# A minibinder against a Mucilaginibacter receiver domain protein

An exposed methionine marks the binding site on the target, a response regulator receiver domain-containing protein from an unclassified Mucilaginibacter. It sits on a helix, in a largely nonpolar patch bordered by acidic residues.

Target sequence: METIMVQEADAATLDVVTTALQMEGYRVCSLTDTNENALEMIRRYHPKLVLLDCWLRHHSDKQISHWIKSHFPRLPVIALSSDKQIDQEYHKLGFDGYLKKPFDMEVLYRVTQTYLHRRRKRHPMAEPA

Starting binder sequence: MLELIKIRLFELADEEDPEERKRLEREIRALLREVGESNRQIAEQYASILDRAMRRGEARDRA

Predicted complex (target, then binder):
Amino acid sequence: METIMVQEADAATLDVVTTALQMEGYRVCSLTDTNENALEMIRRYHPKLVLLDCWLRHHSDKQISHWIKSHFPRLPVIALSSDKQIDQEYHKLGFDGYLKKPFDMEVLYRVTQTYLHRRRKRHPMAEPA
Amino acid sequence: MLELIKIRLFELADEEDPEERKRLEREIRALLREVGESNRQIAEQYASILDRAMRRGEARDRA
Repeated sequence: METIMVQEADAATLDVVTTALQMEGYRVCSLTDTNENALEMIRRYHPKLVLLDCWLRHHSDKQISHWIKSHFPRLPVIALSSDKQIDQEYHKLGFDGYLKKPFDMEVLYRVTQTYLHRRRKRHPMAEPA
Repeated sequence: MLELIKIRLFELADEEDPEERKRLEREIRALLREVGESNRQIAEQYASILDRAMRRGEARDRA
């Protein structure tokens, strides 16, 4: 069972995303509002995908995405953002992709499948020999 | 109301009887209509979850 980590400040959005992914058969763990816990949650729960709430005008979230990628370079990190420019800015902020809020749930499913199943498939760190 | 929608969605995911799946779908859509009066975007997102769940059931019914 693959685990997806979701950080999202809006409770209604977090709830609908969690429900959707759980019904798809994923384990979902929530990241708290403290960005410093993100690496510990990744080490503990071993998610295969991370969805992060992102605010372009407040830089607090962009630094955690860079930090995640530096420690887990093959872990896909997707921005959740209502900012109009996320489609232009996400790559510079360290994200592998984005979901522009409000998003259609079919987009959520497609992004999830794309980044979990582009395979390859094995992640290199789990390939001992 | 959202809590009841979620409960019914998980019941639908485990339900194999086509008639009970249709009953659950009707109940969920009625609840979503009420949610949509106050929060259209959230209701549409949960409707997408329901639609996907129904498509899986239809695939099973045709087998």

All structures here are predicted, and the outcomes come from scoring their interfaces, not from measurement.

The 63-residue binder uses its first helix to meet target Asp15, Thr19, Gln22 and the methionine, Met23. Its third helix runs across target Val16, Ala20 and Met105 toward Glu24 and Glu106. Each design makes one change to the reference, meaning the best design so far, initially the starting sequence.

## The contact faces of the first and third helices

Changing binder Phe10 to Asn, in the first helix, gives much lower predicted affinity. The phenyl ring lies against target Gln22 and Met23, whereas the Asn design cannot be placed reliably on the target. A small polar amide is probably a poor cover for the methionine.

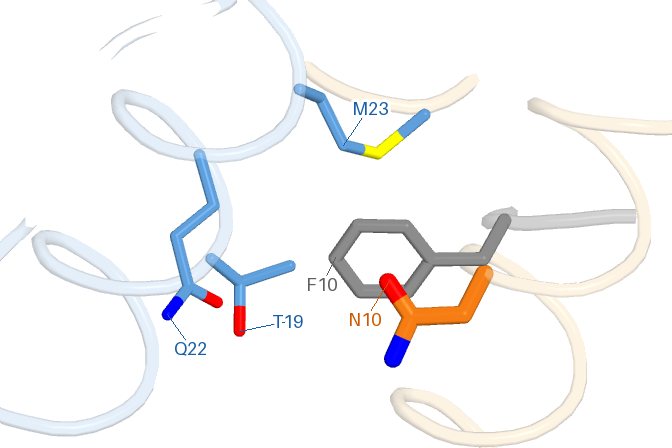
Binder Phe10 to Asn, with the old side chain in gray, the new one in orange, and target Thr19, Gln22 and Met23 in blue. The close-ups each come from a single predicted structure, whose polar contacts are dashed; a bond that most other predictions lack is treated as absent in the text.

In the third helix, binder Gln45 to Met is computed to be strongly unfavorable. Gln45 touches target Val16 and Met105 and hydrogen bonds to the backbone of Phe103, in a loop. Met has similar reach but no amide to make that bond, which may be why its binding mode is uncertain.

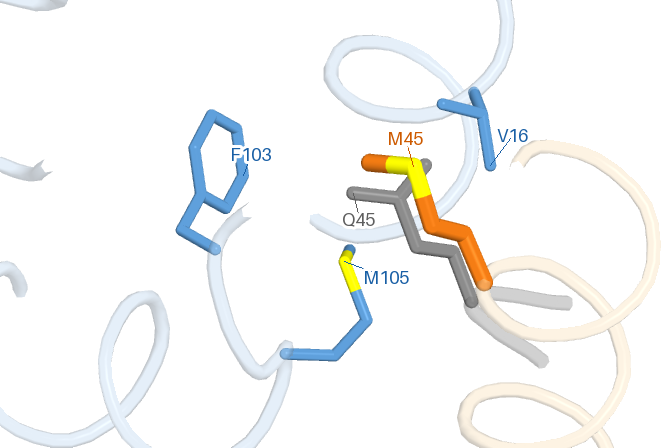
Binder Gln45 to Met, with target Val16, Phe103 and Met105.

Binder Gln45 to Phe also has a large negative predicted effect. No dependable model of the complex emerges. The ring offers more nonpolar surface than Gln, but this apparently cannot replace a polar partner for the target backbone.

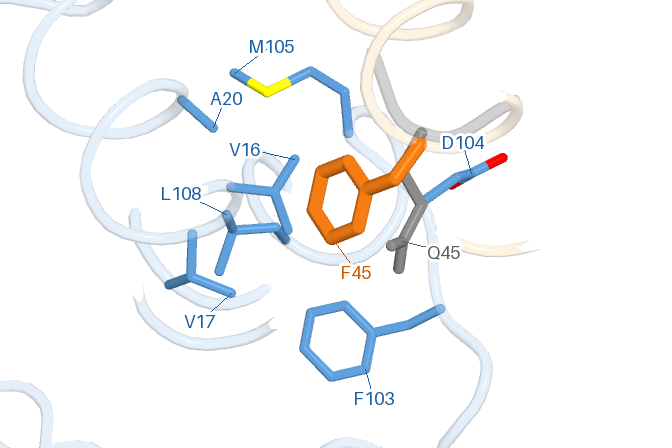
Binder Gln45 to Phe, among target residues including Val16, Ala20, Phe103 and Met105.

The design changing binder Tyr46 to Arg is far inferior by the score. In the reference, this third-helix tyrosine rests on target Val16 and Thr19 and hydrogen bonds to Asp15. Arg could in principle pair with the aspartate, yet the design has no well-defined placement, suggesting that a complementary charge is no substitute for the ring.

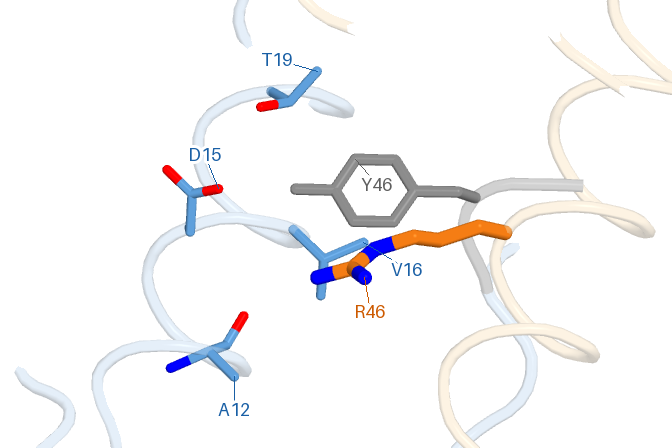
Binder Tyr46 to Arg, overlaid on the reference pose, with target Ala12, Asp15, Val16 and Thr19.

Predicted affinity is lower when binder Arg52, farther along the third helix, changes to Ser. Arg52 forms salt bridges with target Glu24 and Glu106 and leans against Tyr109. The new contacts are uncertain, but a short, neutral Ser presumably cannot span the two carboxylates.

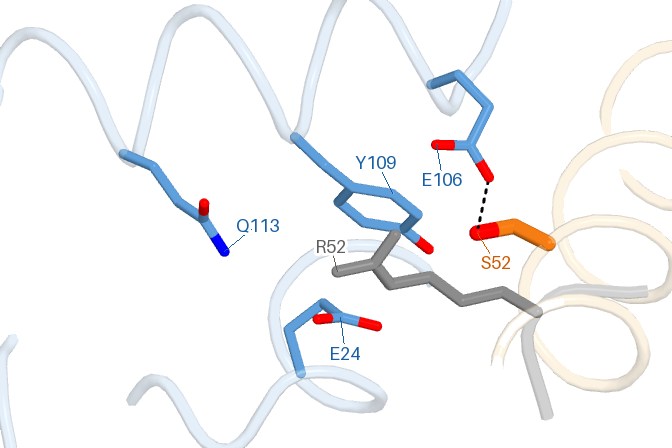
Binder Arg52 to Ser, with target Glu24, Glu106, Tyr109 and Gln113.

Back in the first helix, binder Phe10 to Val is predicted to be very harmful. The ring's contacts with target Gln22 and Met23 give way to an unresolved interface. Since Val is nonpolar too, the position seems to need size or a flat face as well as hydrophobicity.

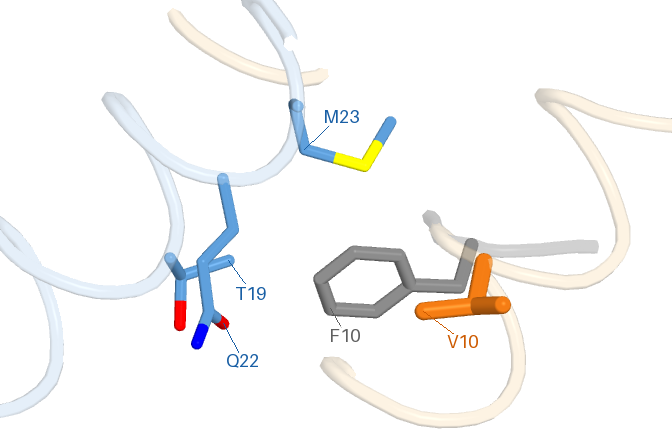
Binder Phe10 to Val, beside target Thr19, Gln22 and Met23.

With binder Gln45 changed to Val, predicted affinity is much lower. The complex is poorly defined, and the Val side chain has no means of bonding to the backbone of target Phe103. Three nonpolar replacements of different shapes fare alike, pointing to the missing amide as the likely common cause.

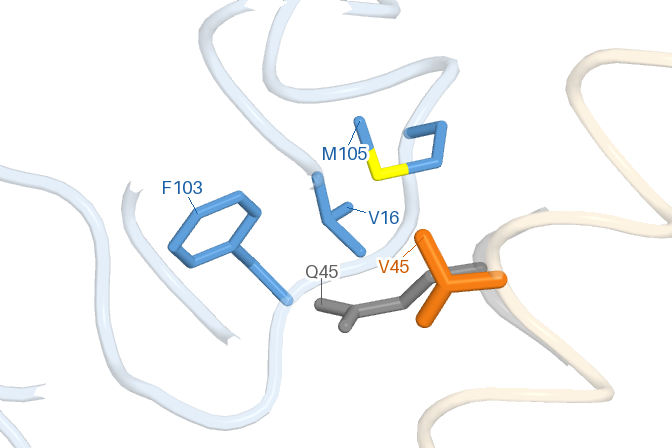
Binder Gln45 to Val, beside target Val16, Phe103 and Met105.

Binder Tyr46 to Ser is computed to be highly unfavorable. The prediction settles on no trustworthy arrangement. Ser retains a hydroxyl, but is probably too short to bring it to target Asp15 or to cover Val16 and Thr19 as the ring does.

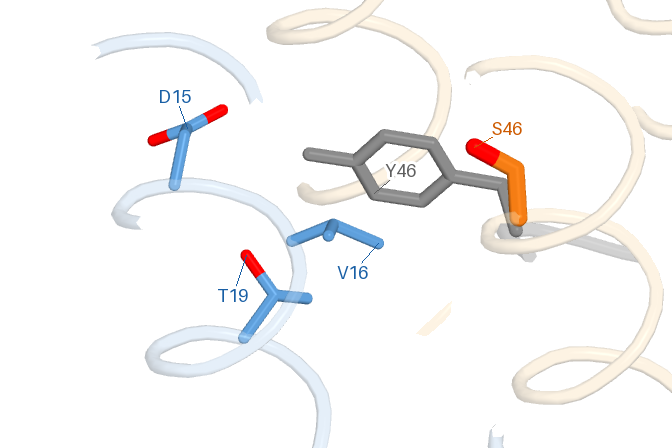
Binder Tyr46 to Ser, overlaid on the reference pose, with target Asp15, Val16 and Thr19.

Binder Tyr46 to Phe gives much higher predicted affinity, and this design becomes the reference. The hydrogen bond to target Asp15 disappears, while the ring lies against Asp15, Val16 and Thr19. Elsewhere, binder Leu2 reaches target Ala12 and binder Ile42 reaches target Val16, although binder Ile49 leaves target Met23. Together with the Arg and Ser designs, this suggests that the ring is the useful part of Tyr. Its hydroxyl may cost more to bury than the hydrogen bond repays, or may prevent the helices from settling closely.

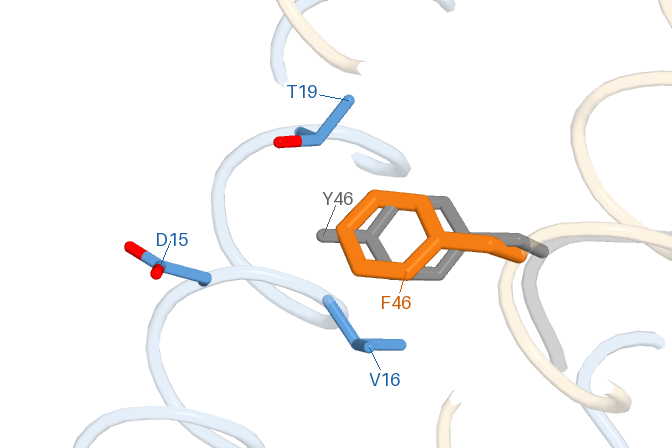
Binder Tyr46 to Phe, with target Asp15, Val16 and Thr19.

## The nonpolar center and its surroundings

With Phe46 carried forward, binder Ile49 to Val is predicted to be harmless but no improvement, so the reference stands. From the third helix, Ile49 contacts target Val16, Thr19, Ala20 and Met105. Val keeps only Ala20, and binder Ile42 also loses target Val16. The thinner packing is not reflected in the outcome, so a slightly smaller aliphatic residue appears sufficient.

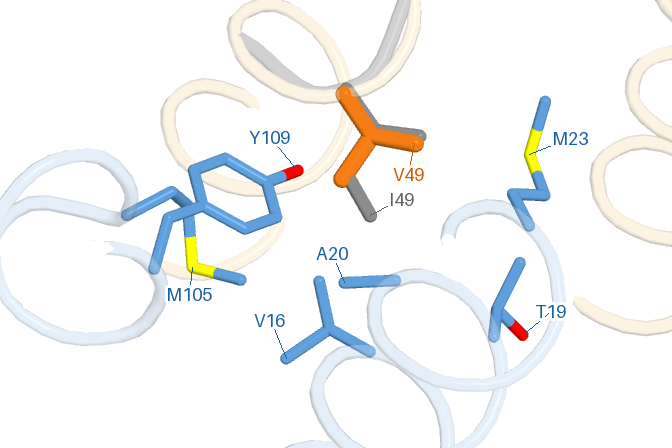
Binder Ile49 to Val, among target residues including Val16, Thr19, Ala20 and Met105.

Changing binder Arg8 to Leu leaves predicted affinity about the same, and the change is not kept. Neither side chain makes a consistent contact with the target from this first-helix position. Binder Ile49 regains target Met23, without evident benefit.

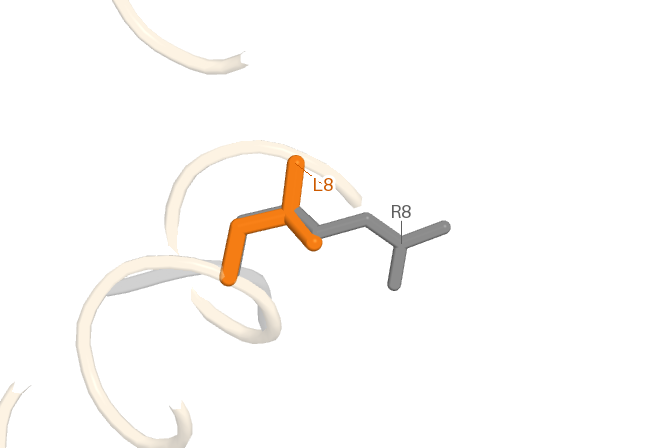
Binder Arg8 to Leu, with no target residue near enough to draw.

The predicted effect of binder Arg52 to Gly is strongly negative. Removing the side chain leaves nothing here to pair with target Glu24 and Glu106 or to rest on Tyr109, and the binder's position becomes uncertain. Glycine's flexibility may also weaken the third helix.

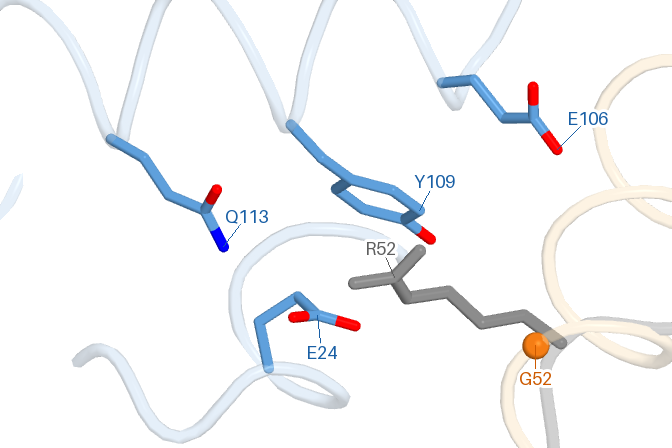
Binder Arg52 to Gly, beside target Glu24, Glu106, Tyr109 and Gln113.

Binder Glu16 to Pro, in the loop after the first helix, is predicted to be helpful and joins Phe46 in a new reference. Neither residue steadily touches the target. Binder Ile49 recovers target Met23, but it does so in the neutral Leu8 design too, so the contacts do not explain the gain. Proline may stiffen the loop, or the loss of a negative charge may suit an acidic site.

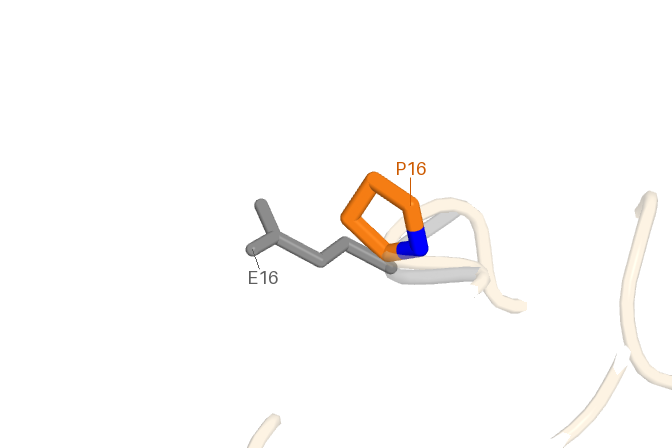
Binder Glu16 to Pro, with no target residue close enough to show.

The design changing binder Leu9 to Ile is about level with this reference by the score, and Leu is retained. Both isomers contact target Met23 from the first helix. Binder Ala13 gains contact with that methionine and binder Arg56 hydrogen bonds to its backbone, while binder Ile49 moves off it and binder Lys6 leaves target Thr19. These shifts may roughly cancel.

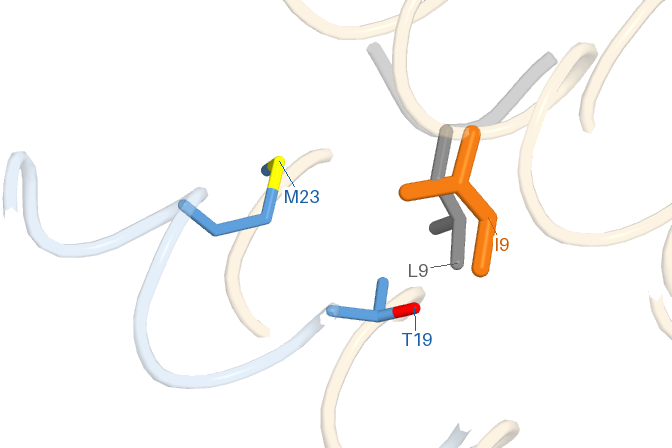
Binder Leu9 to Ile, with target Thr19 and Met23.

## The acidic borders and the patch between them

Binder Arg52 to Tyr is computed to be strongly unfavorable. The ring lies against target Glu106 and Tyr109, but the salt bridges to Glu24 and Glu106 are gone. Binder Ser48 gains a hydrogen bond to the backbone of target Met105, while binder Leu2 and Gln45 lose target Ala12 and Met105, respectively. As with Ser and Gly, the likely deficit is a long, positively charged side chain, which bulk alone does not replace.

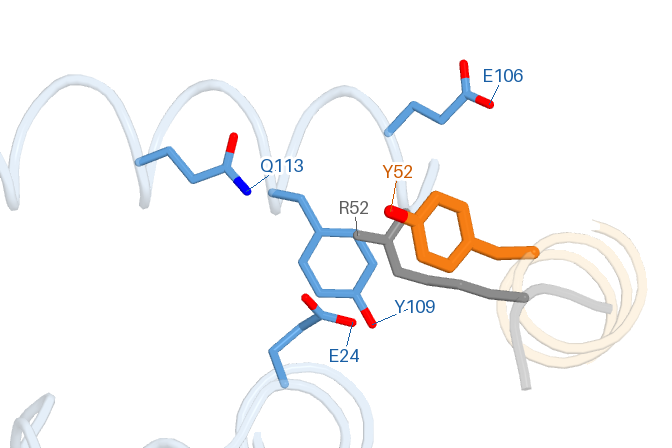
Binder Arg52 to Tyr, with target Glu24, Glu106, Tyr109 and Gln113.

Predicted affinity is much lower when binder Ile42, early in the third helix, changes to Tyr. Tyr keeps the contacts with target Ala12 and Val16 and adds a hydrogen bond to Asp15. Binder Arg56 also bonds to the backbone of target Met23, while binder Leu2 loses target Ala12. These contacts do not readily explain so large a drop. The ring may crowd Leu2 aside, or a hydroxyl beside target Asp15 may be costly, as it seems to be at binder position 46.

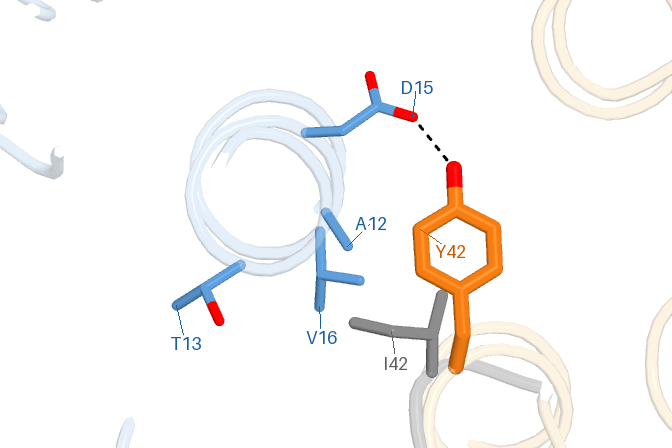
Binder Ile42 to Tyr, with target Ala12, Thr13, Asp15 and Val16.

Changing binder Ile49 to Lys has a large negative predicted effect. Ile49 now sits among target Ala20, Met23 and Met105, whereas the Lys design yields no reliable complex. Given that Val is tolerated, the probable difficulty is burying a long, charged side chain in nonpolar surroundings.

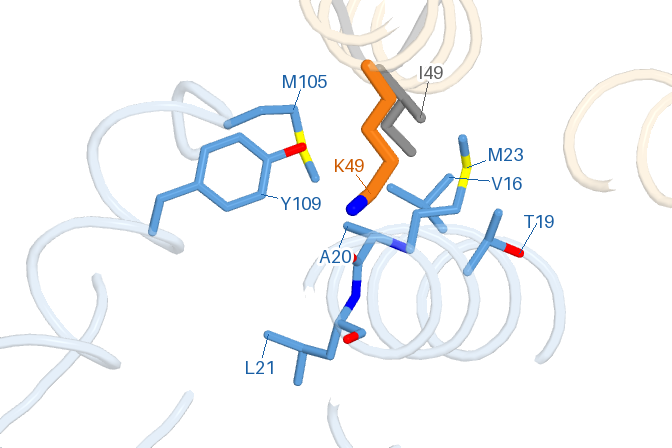
Binder Ile49 to Lys, overlaid on the reference pose, with target residues including Ala20, Met23 and Met105.

Binder Phe10 to Glu is far inferior by the score. Where Phe covers target Gln22 and Met23, Glu only grazes Gln22, and a new hydrogen bond from binder Arg56 to the backbone of target Met23 does not compensate. As with Asn and Val, loss of the ring is the likely cause, perhaps compounded by a negative charge near an acidic surface.

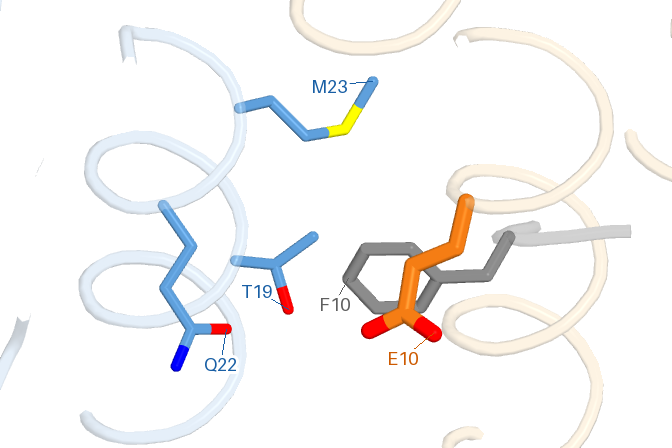
Binder Phe10 to Glu, with target Thr19, Gln22 and Met23.

## The interface as a whole

The best design combines binder Tyr46 to Phe with Glu16 to Pro, and its predicted affinity is much higher than that of the starting binder. Its interface is modelled with confidence.

Final binder sequence: MLELIKIRLFELADEPDPEERKRLEREIRALLREVGESNRQIAEQFASILDRAMRRGEARDRA

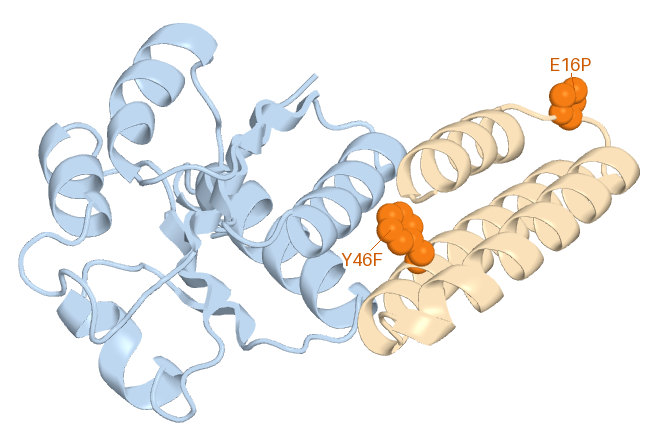
The final complex, with the target in pale blue, the binder in pale orange, and the changed binder side chains, Pro16 and Phe46, as orange spheres.

The predictions favor a binder that covers the target's nonpolar patch with two phenyl rings: Phe10 over target Gln22 and Met23, and Phe46 over target Asp15, Val16 and Thr19. Aliphatic binder residues fill in around them, with Ile at position 42, Ile or Val at 49, and Leu or Ile at 9.

Two polar binder residues appear to anchor this packing. Gln45 offers an amide to the backbone of target Phe103, and Arg52 places a positive charge between target Glu24 and Glu106. Binder Lys6, Arg55 and Arg56 add modelled salt bridges to target Asp15, Glu106 and Glu24, respectively, although no change tests their importance. Away from the interface, Pro is favored over Glu at binder position 16.

The predictions disfavor small or charged replacements for either ring, nonpolar residues at binder position 45, neutral residues at 52, Lys at 49 and Tyr at 42. Beside target Asp15, they prefer nonpolar packing to a hydrogen bond from a tyrosine.